# Binding a leucine-rich patch on a Chromobacterium secretion chaperone

A leucine just past a proline was the landmark of this site, surrounded in the starting model by the binder's aromatic rings and a methionine. It belonged to a leucine-rich helical surface on the target, a type III secretion system chaperone from Chromobacterium.

Target sequence: MQTQHLLEQFAAGIGIPGARFDHDGLCQLTIDGDFDVAIRQDSDDTLTLIGVVARDLPRDLSPAIQAELLADALNPLKRQAPGLGIEAQTRSLLLYWTLEVTRSSLPDFHDRFSLLIESMRDWRMRLSRHGDDQPQPSPHHNLA

The starting design, a 64-residue minibinder: MKSAEELAKEELRKIFEKYLEEYIRELREAGIDDNLEEIKEEYREFGEDMIEEAWENLKEVFES

Co-folded model of the target and the binder:
């Protein structure tokens, strides 16, 4: 209930009124037509923002990107930076924040969301610089 | 002979130690100099848990 109320206030404030958690406890958003963000209801008073930076990461991800993933992997210790992880089934790079609603104001939620988007943009630039933003290539794509 | 996990965790420990040095420096600059060695030890214990979690979150792109 409290997480649903916060979601409704936030969504109205950013111009997407009517955002709701679905039957799986997810609210799927696309920001600026480009940034896929899911908001997951973990409990009545805890939610997690999840930004999908990229899908189908190459199986031979460049060593430079592997090093940058490690360099940022402990970002939660610095605060003001989202966590990161790889979703194995889709090979997606995800950024995330977990919030307790009772300890977060609406402006704090908005700031975390904005930082998530900025971090997603930054990671997309890093992936692009190293050529790792392309879908997993098919070795026999042209032989079909 | 080091595994991808061992290599990654070695790098994560270097990064963690850098953050610990920064944290201790910030405490000293704020005038906090009591119990710094105890604070370091507690932070290192926390750091090992964080390193394990970081590896689990990333291992898919380091293991074939």
């Amino acid at each position: 209930m409290q997480t649903q109320h916060l979601l409704e206030q936030f969504a109205a404030g950013i111009g997407i009124p009517g955002a709701r958690f679905d039957h799986d406890g997810l609210c799927q958003l696309t920001i600026d037509g480009d940034f896929d963000v899911a908001i997951r209801q973990d409990s009545d008073d805890t939610l997690t923002l999840i930004g999908v930076v990229a899908r189908d990461l190459p199986r031979d991800l460049s060593p430079a990107i592997q090093a940058e993933l490690l360099a940022d992997a402990l970002n939660p210790l610095k605060r003001q930076a989202p966590g990161l992880g790889i979703e194995a089934q889709t090979r997606s790079l995800l950024l995330y924040w977990t919030l307790e609603v009772t300890r977060s104001s609406l402006p704090d939620f908005h700031d975390r969301f904005s930082l998530l988007i900025e971090s997603m943009r930054d990671w997309r630039m890093r992936l692009s610089r190293h050529g790792d933003d392309q879908p997993q290539p098919s070795p026999h794509h042209n032989l079909a | 002979m080091k595994s991808a996990e061992e290599l990654a965790k070695e790098e994560l420990r270097k990064i963690f130690e850098k953050y610990l040095e920064e944290y201790i420096r910030e405490l000293r600059e704020a005038g906090i100099d009591d119990n710094l060695e105890e604070i370091k030890e507690e932070y290192r214990e926390f750091g090992e848990d964080m390193i394990e979690e970081a590896w689990e979150n990333l291992k898919e792109v380091f293991e074939s």

The binder's first helix lay against target L70, A71, L74, L77 and K78. Its second helix ran from the landmark, L77, to a target strand carrying I86. All structures and effects on binding described here were computed, not measured.

## 1. E to K at position 60

Changing E to K at position 60 was predicted to be very harmful. Late in the second helix, binder E60 had rested on target I86 and A88 and formed a salt bridge with R91. With lysine, no reliable binding arrangement emerged, plausibly because a positive side chain now faced a positive arginine. The starting design remained the running best.

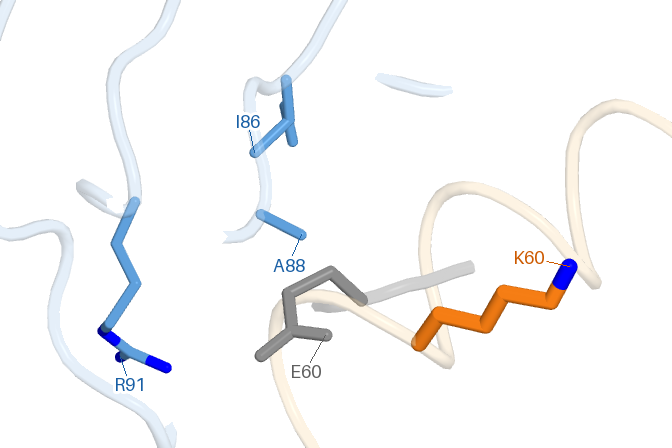
E to K at position 60, with the old side chain in gray, the new one in orange, and target I86, A88 and R91 in blue. The close-ups each come from a single predicted structure, whose polar contacts are dashed; the text counts only contacts that most of the models share.

## 2. Mutations at positions 54, 57 and 58

This variant combined A to F at position 54, N to M at position 57 and L to Y at position 58, and the modelled interface deteriorated sharply. Binder A54 had grazed target A73 and L74, N57 had made a backbone hydrogen bond with target I86, and L58 had nestled against target L69 and L84. The binder could no longer be placed with confidence. Crowding along this face of the second helix seemed likely, though no single mutation could be blamed.

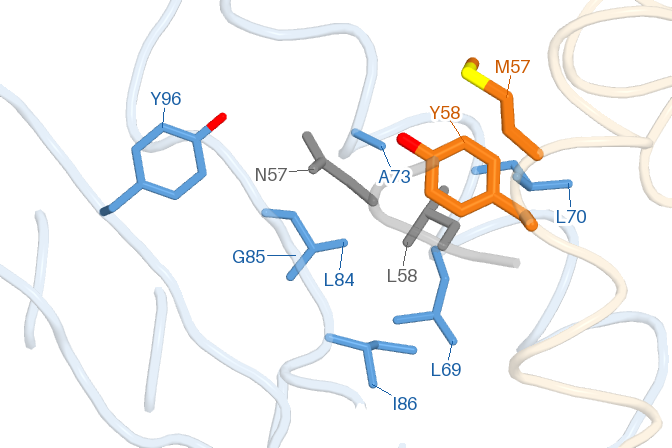
L to Y at position 58 and N to M at position 57, among target residues including L69, L84, I86 and Y96.

## 3. N to Y at position 57

On its own, N to Y at position 57 made the modelled interaction much weaker and left the binding geometry uncertain. The original hydrogen bond to target I86 joined backbone to backbone, so it did not strictly require asparagine. A bulky ring may have kept the two backbones from approaching.

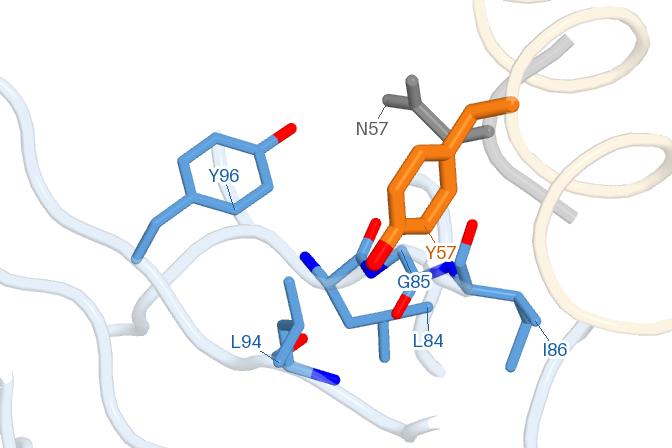
N to Y at position 57, overlaid on the earlier pose beside target L84, G85, I86, L94 and Y96.

## 4. K to A at position 18

The mutation K to A at position 18 was predicted to be harmless but brought no advantage, and it was not kept. Neither residue at this first-helix position made lasting contact with the target. Elsewhere, the backbone of binder E60 gained a hydrogen bond to target R91, without evident benefit.

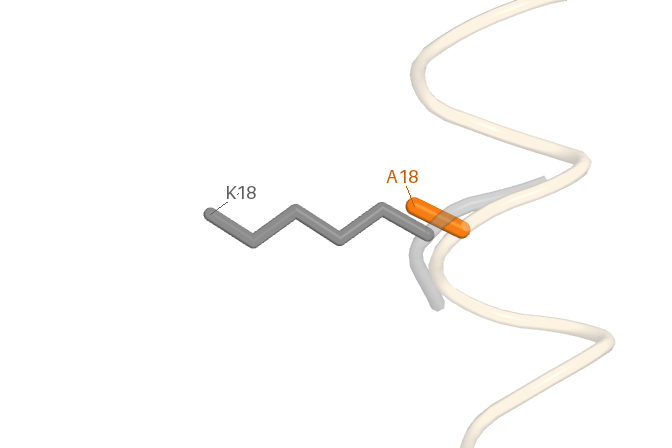
K to A at position 18, with no target residue near enough to be drawn.

## 5. F to Y at position 46

With F to Y at position 46, the modelled interaction stayed about as strong, and the running best was unchanged. Either ring, projecting from the second helix, could cover target L77. Binder Y19 gained a hydrogen bond to target N75, and binder E22 a salt bridge to target K78, but these polar additions yielded no clear gain.

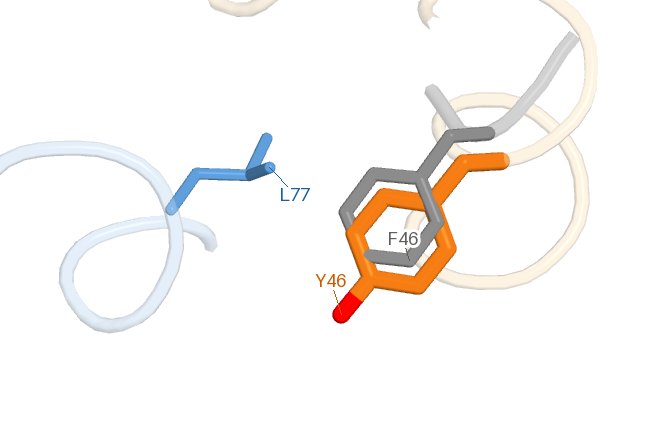
F to Y at position 46, next to target L77.

## 6. Y to R at position 19

Mutating Y to R at position 19 was expected to hurt badly. From the first helix, the tyrosine had lain across target L74, L77 and K78, whereas arginine only hydrogen-bonded to the backbone of target A71. Binder F46 also lost target L77, and new contacts from binder I15, Y43 and L58 did not compensate. Lost packing and a positive charge near target K78 may both have contributed.

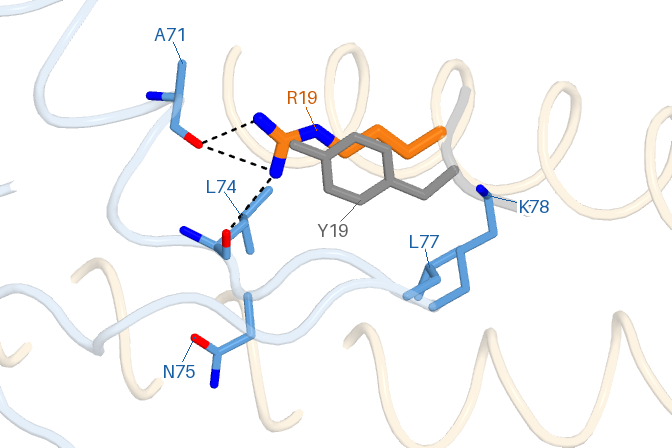
Y to R at position 19, with target A71, L74, N75, L77 and K78.

## 7. I to M at position 15

The modelled interface deteriorated with I to M at position 15. This first-helix isoleucine had touched target A71 and L74, but methionine retained only A71. A branched side chain may have fitted against L74 better than a long, flexible one. The starting design still stood.

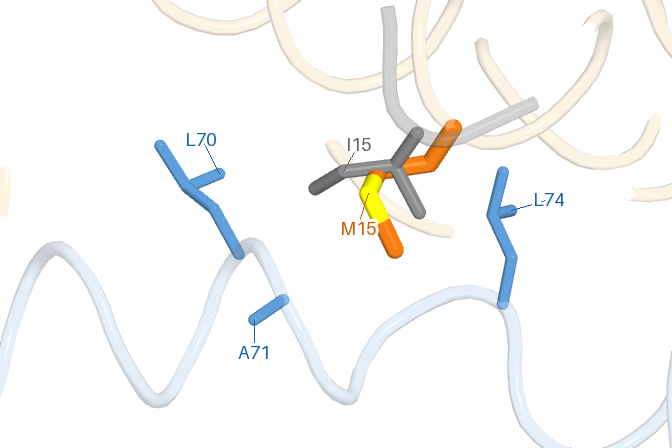
I to M at position 15, facing target L70, A71 and L74.

## 8. Mutations at positions 15, 16 and 46

This variant combined I to V at position 15, F to L at position 16 and F to K at position 46, and the modelled interface improved. Binder V15 kept target L74 while giving up A71. L16 only brushed target L74 and L77, where phenylalanine had pressed on L77. K46 still lay against that leucine, presumably through its hydrocarbon stem.

Elsewhere, binder I51 reached target L74, and the polar contacts of variant 5 reappeared. Slimmer side chains may have let the helices settle closer, but the credit could not be divided. All three mutations entered the new running best.

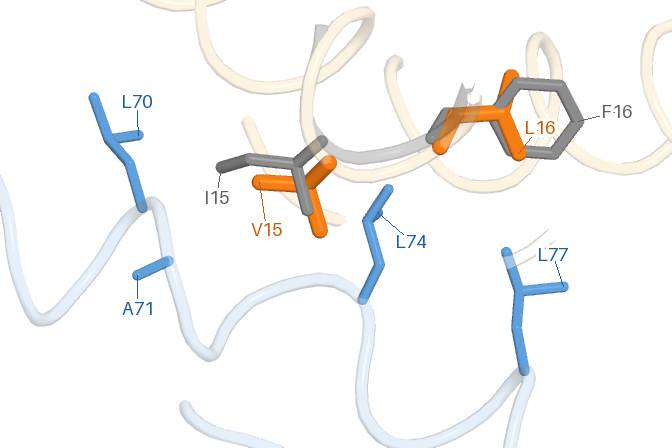
I to V at position 15 and F to L at position 16, with target L70, A71, L74 and L77.

## 9. E to R at position 41

Reversing a charge with E to R at position 41 left the modelled interaction essentially unchanged. Neither side chain engaged the target steadily from this part of the second helix, which probably explained the tolerance. The mutation was not carried forward.

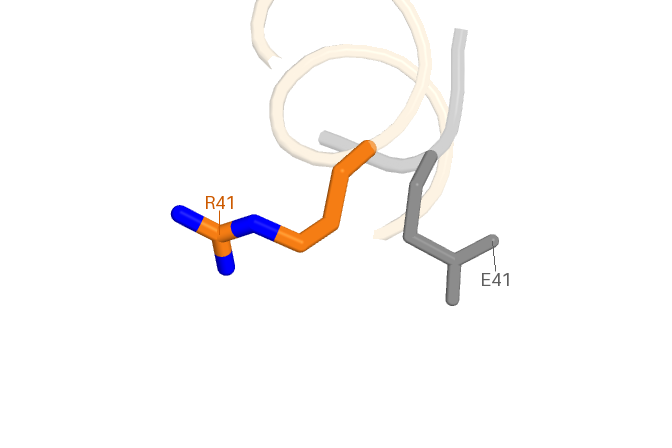
E to R at position 41, with no target residue within drawing range.

## 10. G to W at position 47

The change of G to W at position 47 was predicted to be severely harmful. The glycine, in the second helix, had made only glancing contact with target L77, and with tryptophan no convincing complex formed. Its lack of a side chain probably left room for the target leucine, room that an indole ring would have occupied.

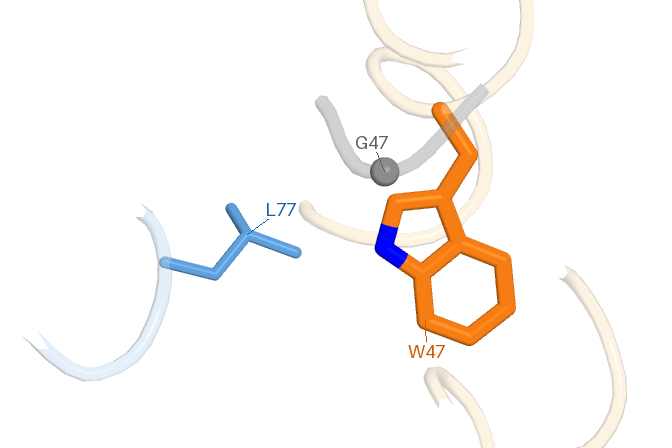
G to W at position 47, superimposed on the earlier pose near target L77.

## 11. Mutations at positions 15, 46 and 57

Together, V to K at position 15, K to L at position 46 and N to L at position 57 made the modelled interaction far weaker, with no dependable placement of the binder. In the running best, V15 touched target L74, K46 touched target L77, and N57 hydrogen-bonded to target Y96 as well as I86. A charge against L74 or the loss of the asparagine amide could have been responsible, but the effects were not separated.

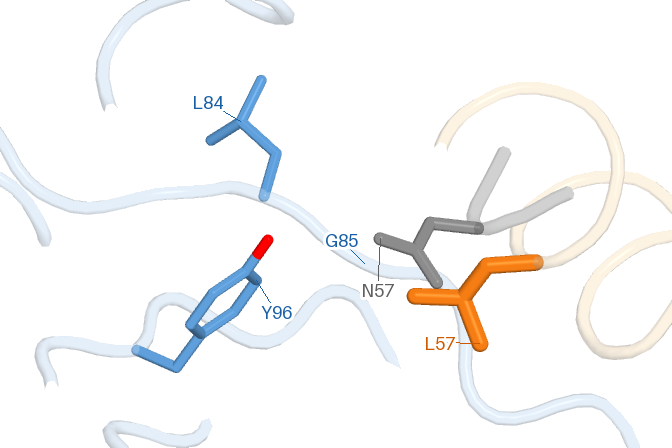
N to L at position 57, overlaid on the earlier pose with target L84, G85 and Y96.

## 12. F to L at position 62

The mutation F to L at position 62 was expected to hurt. At the end of the second helix, the ring had covered target Q66 and L70; leucine instead met target R59, L61 and Q66, and the binder shifted. Binder Y43 and M50 gained contacts with target L77 and L74, respectively, but A8 and E11 left target L70, and Y19 lost its hydrogen bond. The ring may have held this end of the binder in register, and it was retained.

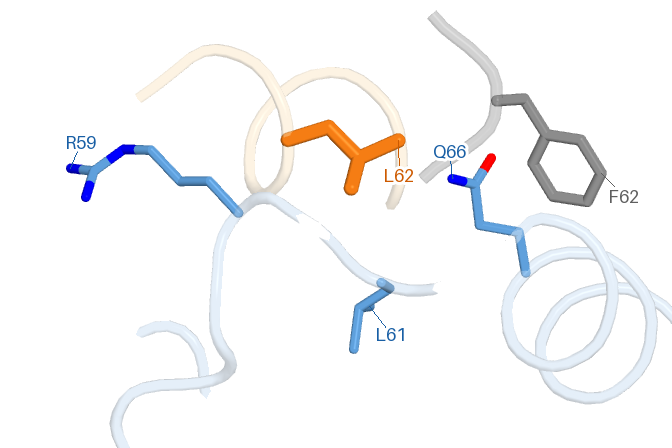
F to L at position 62, with the old binder laid onto the new pose beside target R59, L61 and Q66.

## 13. Y to F at position 19

Removing a hydroxyl with Y to F at position 19 was predicted to be helpful. Phenylalanine stayed on target L74 and K78 but gave up L77 and the hydrogen bond to N75. Meanwhile, binder Y43 settled onto target L77, and M50 onto target L74. The added nonpolar packing may have outweighed a hydrogen bond that had to compete with water. This variant became the running best.

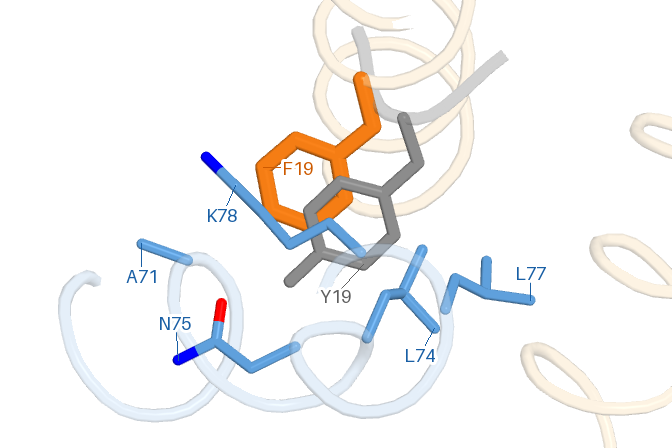
Y to F at position 19, among target A71, L74, N75, L77 and K78.

## 14. Mutations at positions 12, 22 and 60

With L to E at position 12, E to R at position 22 and E to R at position 60, the modelled interface deteriorated greatly and no trustworthy arrangement remained. Each mutation was a plausible cause. The first put a charge where binder L12 had met target L70 and L74. The others replaced the salt-bridge partners of target K78 and R91 with positive residues, echoing variant 1.

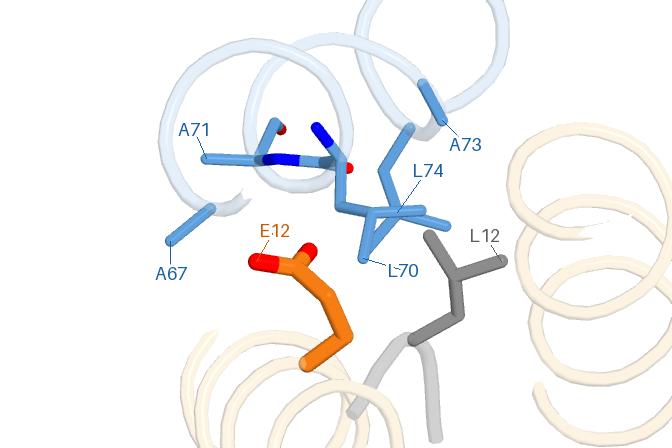
L to E at position 12, near target A67, L70, A71, A73 and L74.

## 15. Mutations at positions 19, 51 and 62

Combining F to Y at position 19, I to Y at position 51 and F to W at position 62 was predicted to be highly harmful, leaving the binder's position unresolved. The first mutation undid the gain of variant 13, but tyrosine there had previously allowed a well-defined complex. Suspicion therefore fell more on the added bulk where binder I51 met target L74, or where F62 met target Q66 and L70.

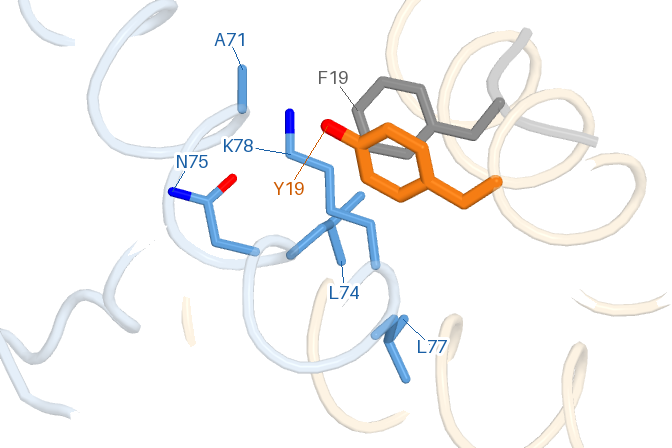
F to Y at position 19, beside target A71, L74, N75, L77 and K78.

## 16. Mutations at positions 4, 50 and 60

The variant with A to P at position 4, M to H at position 50 and E to P at position 60 was expected neither to help nor to hurt, and was set aside. Position 4 had no stable target contact. Binder H50 kept target L77 but lost methionine's contacts with L74 and P76. P60 still rested on target I86 and A88, with a backbone hydrogen bond to R91 replacing the salt bridge. That bridge thus appeared dispensable, at least in this combination.

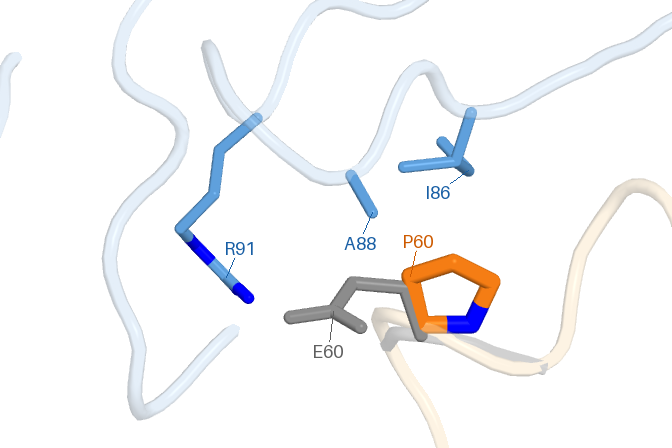
E to P at position 60, with target I86, A88 and R91.

## 17. Y to I at position 43

After the mutation Y to I at position 43, the modelled interaction became much weaker, and the binder had no credible docking position. This second-helix tyrosine had leaned on target L77 in the running best. The shorter, branched isoleucine may have failed to reach it, although that contact alone hardly explained so large an effect.

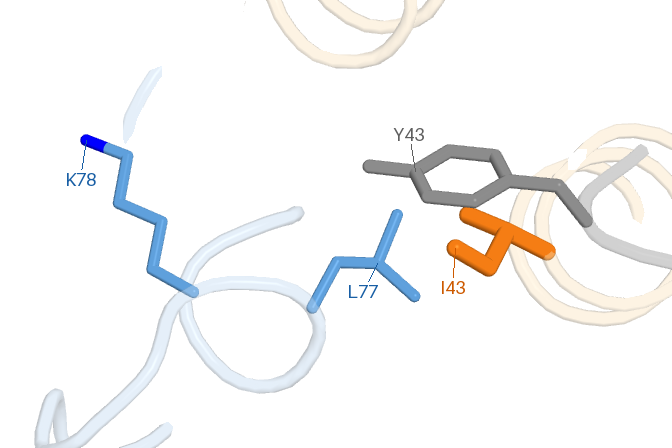
Y to I at position 43, near target L77 and K78.

## 18. Mutations at positions 19, 60 and 63

Taken together, F to D at position 19, E to P at position 60 and E to L at position 63 were predicted to be harmless, without displacing the running best. Binder D19 lost target L74 but formed a salt bridge with K78, while binder L16 took up contact with L74. E22 lost its own bridge to K78, and K46 left target L77. P60 behaved as before, and L63, in the binder's tail, made no steady contact. The gains and losses may simply have balanced.

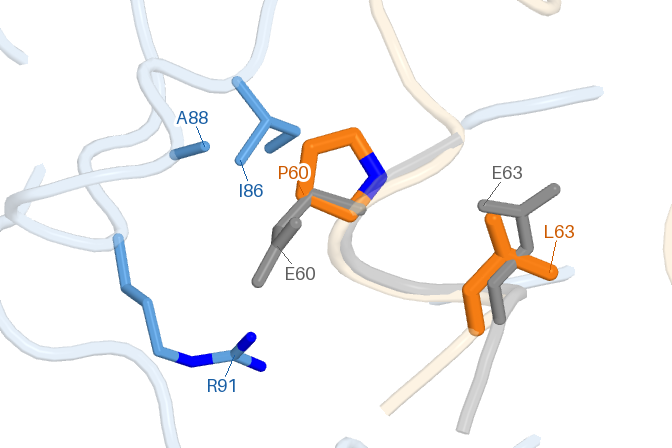
E to P at position 60 and E to L at position 63, with target I86, A88 and R91.

## 19. Mutations at positions 47, 51 and 57

This variant brought G to W at position 47, I to W at position 51 and N to F at position 57, and was expected to hurt severely. No well-defined complex was obtained. Large rings replaced the binder residues facing target L77, L74 and the I86 strand, probably overfilling the interface. Tryptophan at position 47 had already been very damaging alone in variant 10.

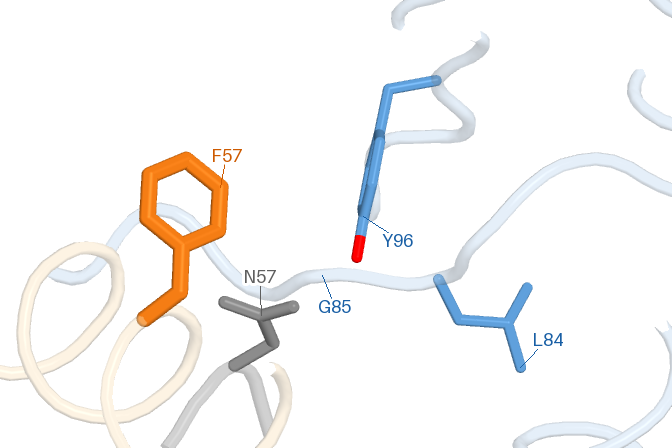
N to F at position 57, superimposed on the earlier pose beside target L84, G85 and Y96.

## The resulting design

The overall best was variant 13, whose modelled interface was confidently predicted and greatly improved over the start. It carried I to V at position 15, F to L at position 16, Y to F at position 19 and F to K at position 46.

Final sequence: MKSAEELAKEELRKVLEKFLEEYIRELREAGIDDNLEEIKEEYREKGEDMIEEAWENLKEVFES

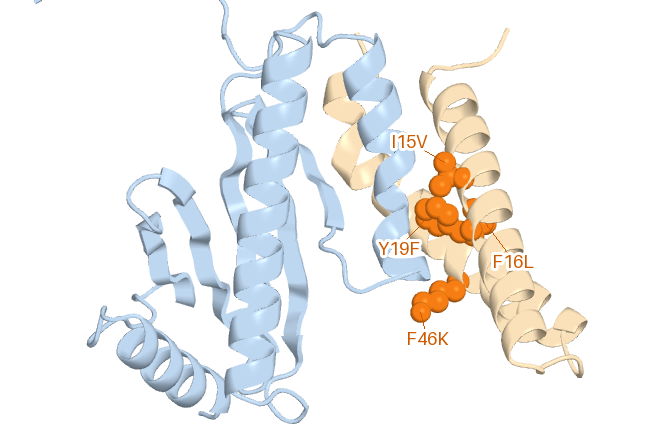
The whole final complex, with the target in pale blue, the binder in pale orange, and side chains that differ from the start as orange spheres.

## What this target wanted from a binder

The predictions favored closely fitted nonpolar cover over the target's leucines. Binder A8, E11, L12 and F62 met L70; L12, V15, F19, M50 and I51 surrounded L74; and Y43, K46 and M50 enclosed L77. Position 15 suited a compact, branched side chain, while positions 43 and 62 preferred their aromatic rings to the aliphatic replacements tried. Position 46 accepted either a ring or lysine. At position 19, phenylalanine surpassed tyrosine, and aspartate was tolerated in one combination.

Along the target's I86 strand, the favored design kept N57 for hydrogen bonding and L58 and V61 for packing. Position 60 took glutamate or, alongside other mutations, proline.

The predictions argued against positive charge at binder positions 19 and 60, which faced target K78 and R91. They also disfavored large rings at positions 47 and 57, where the small original residues appeared to let the two proteins draw close.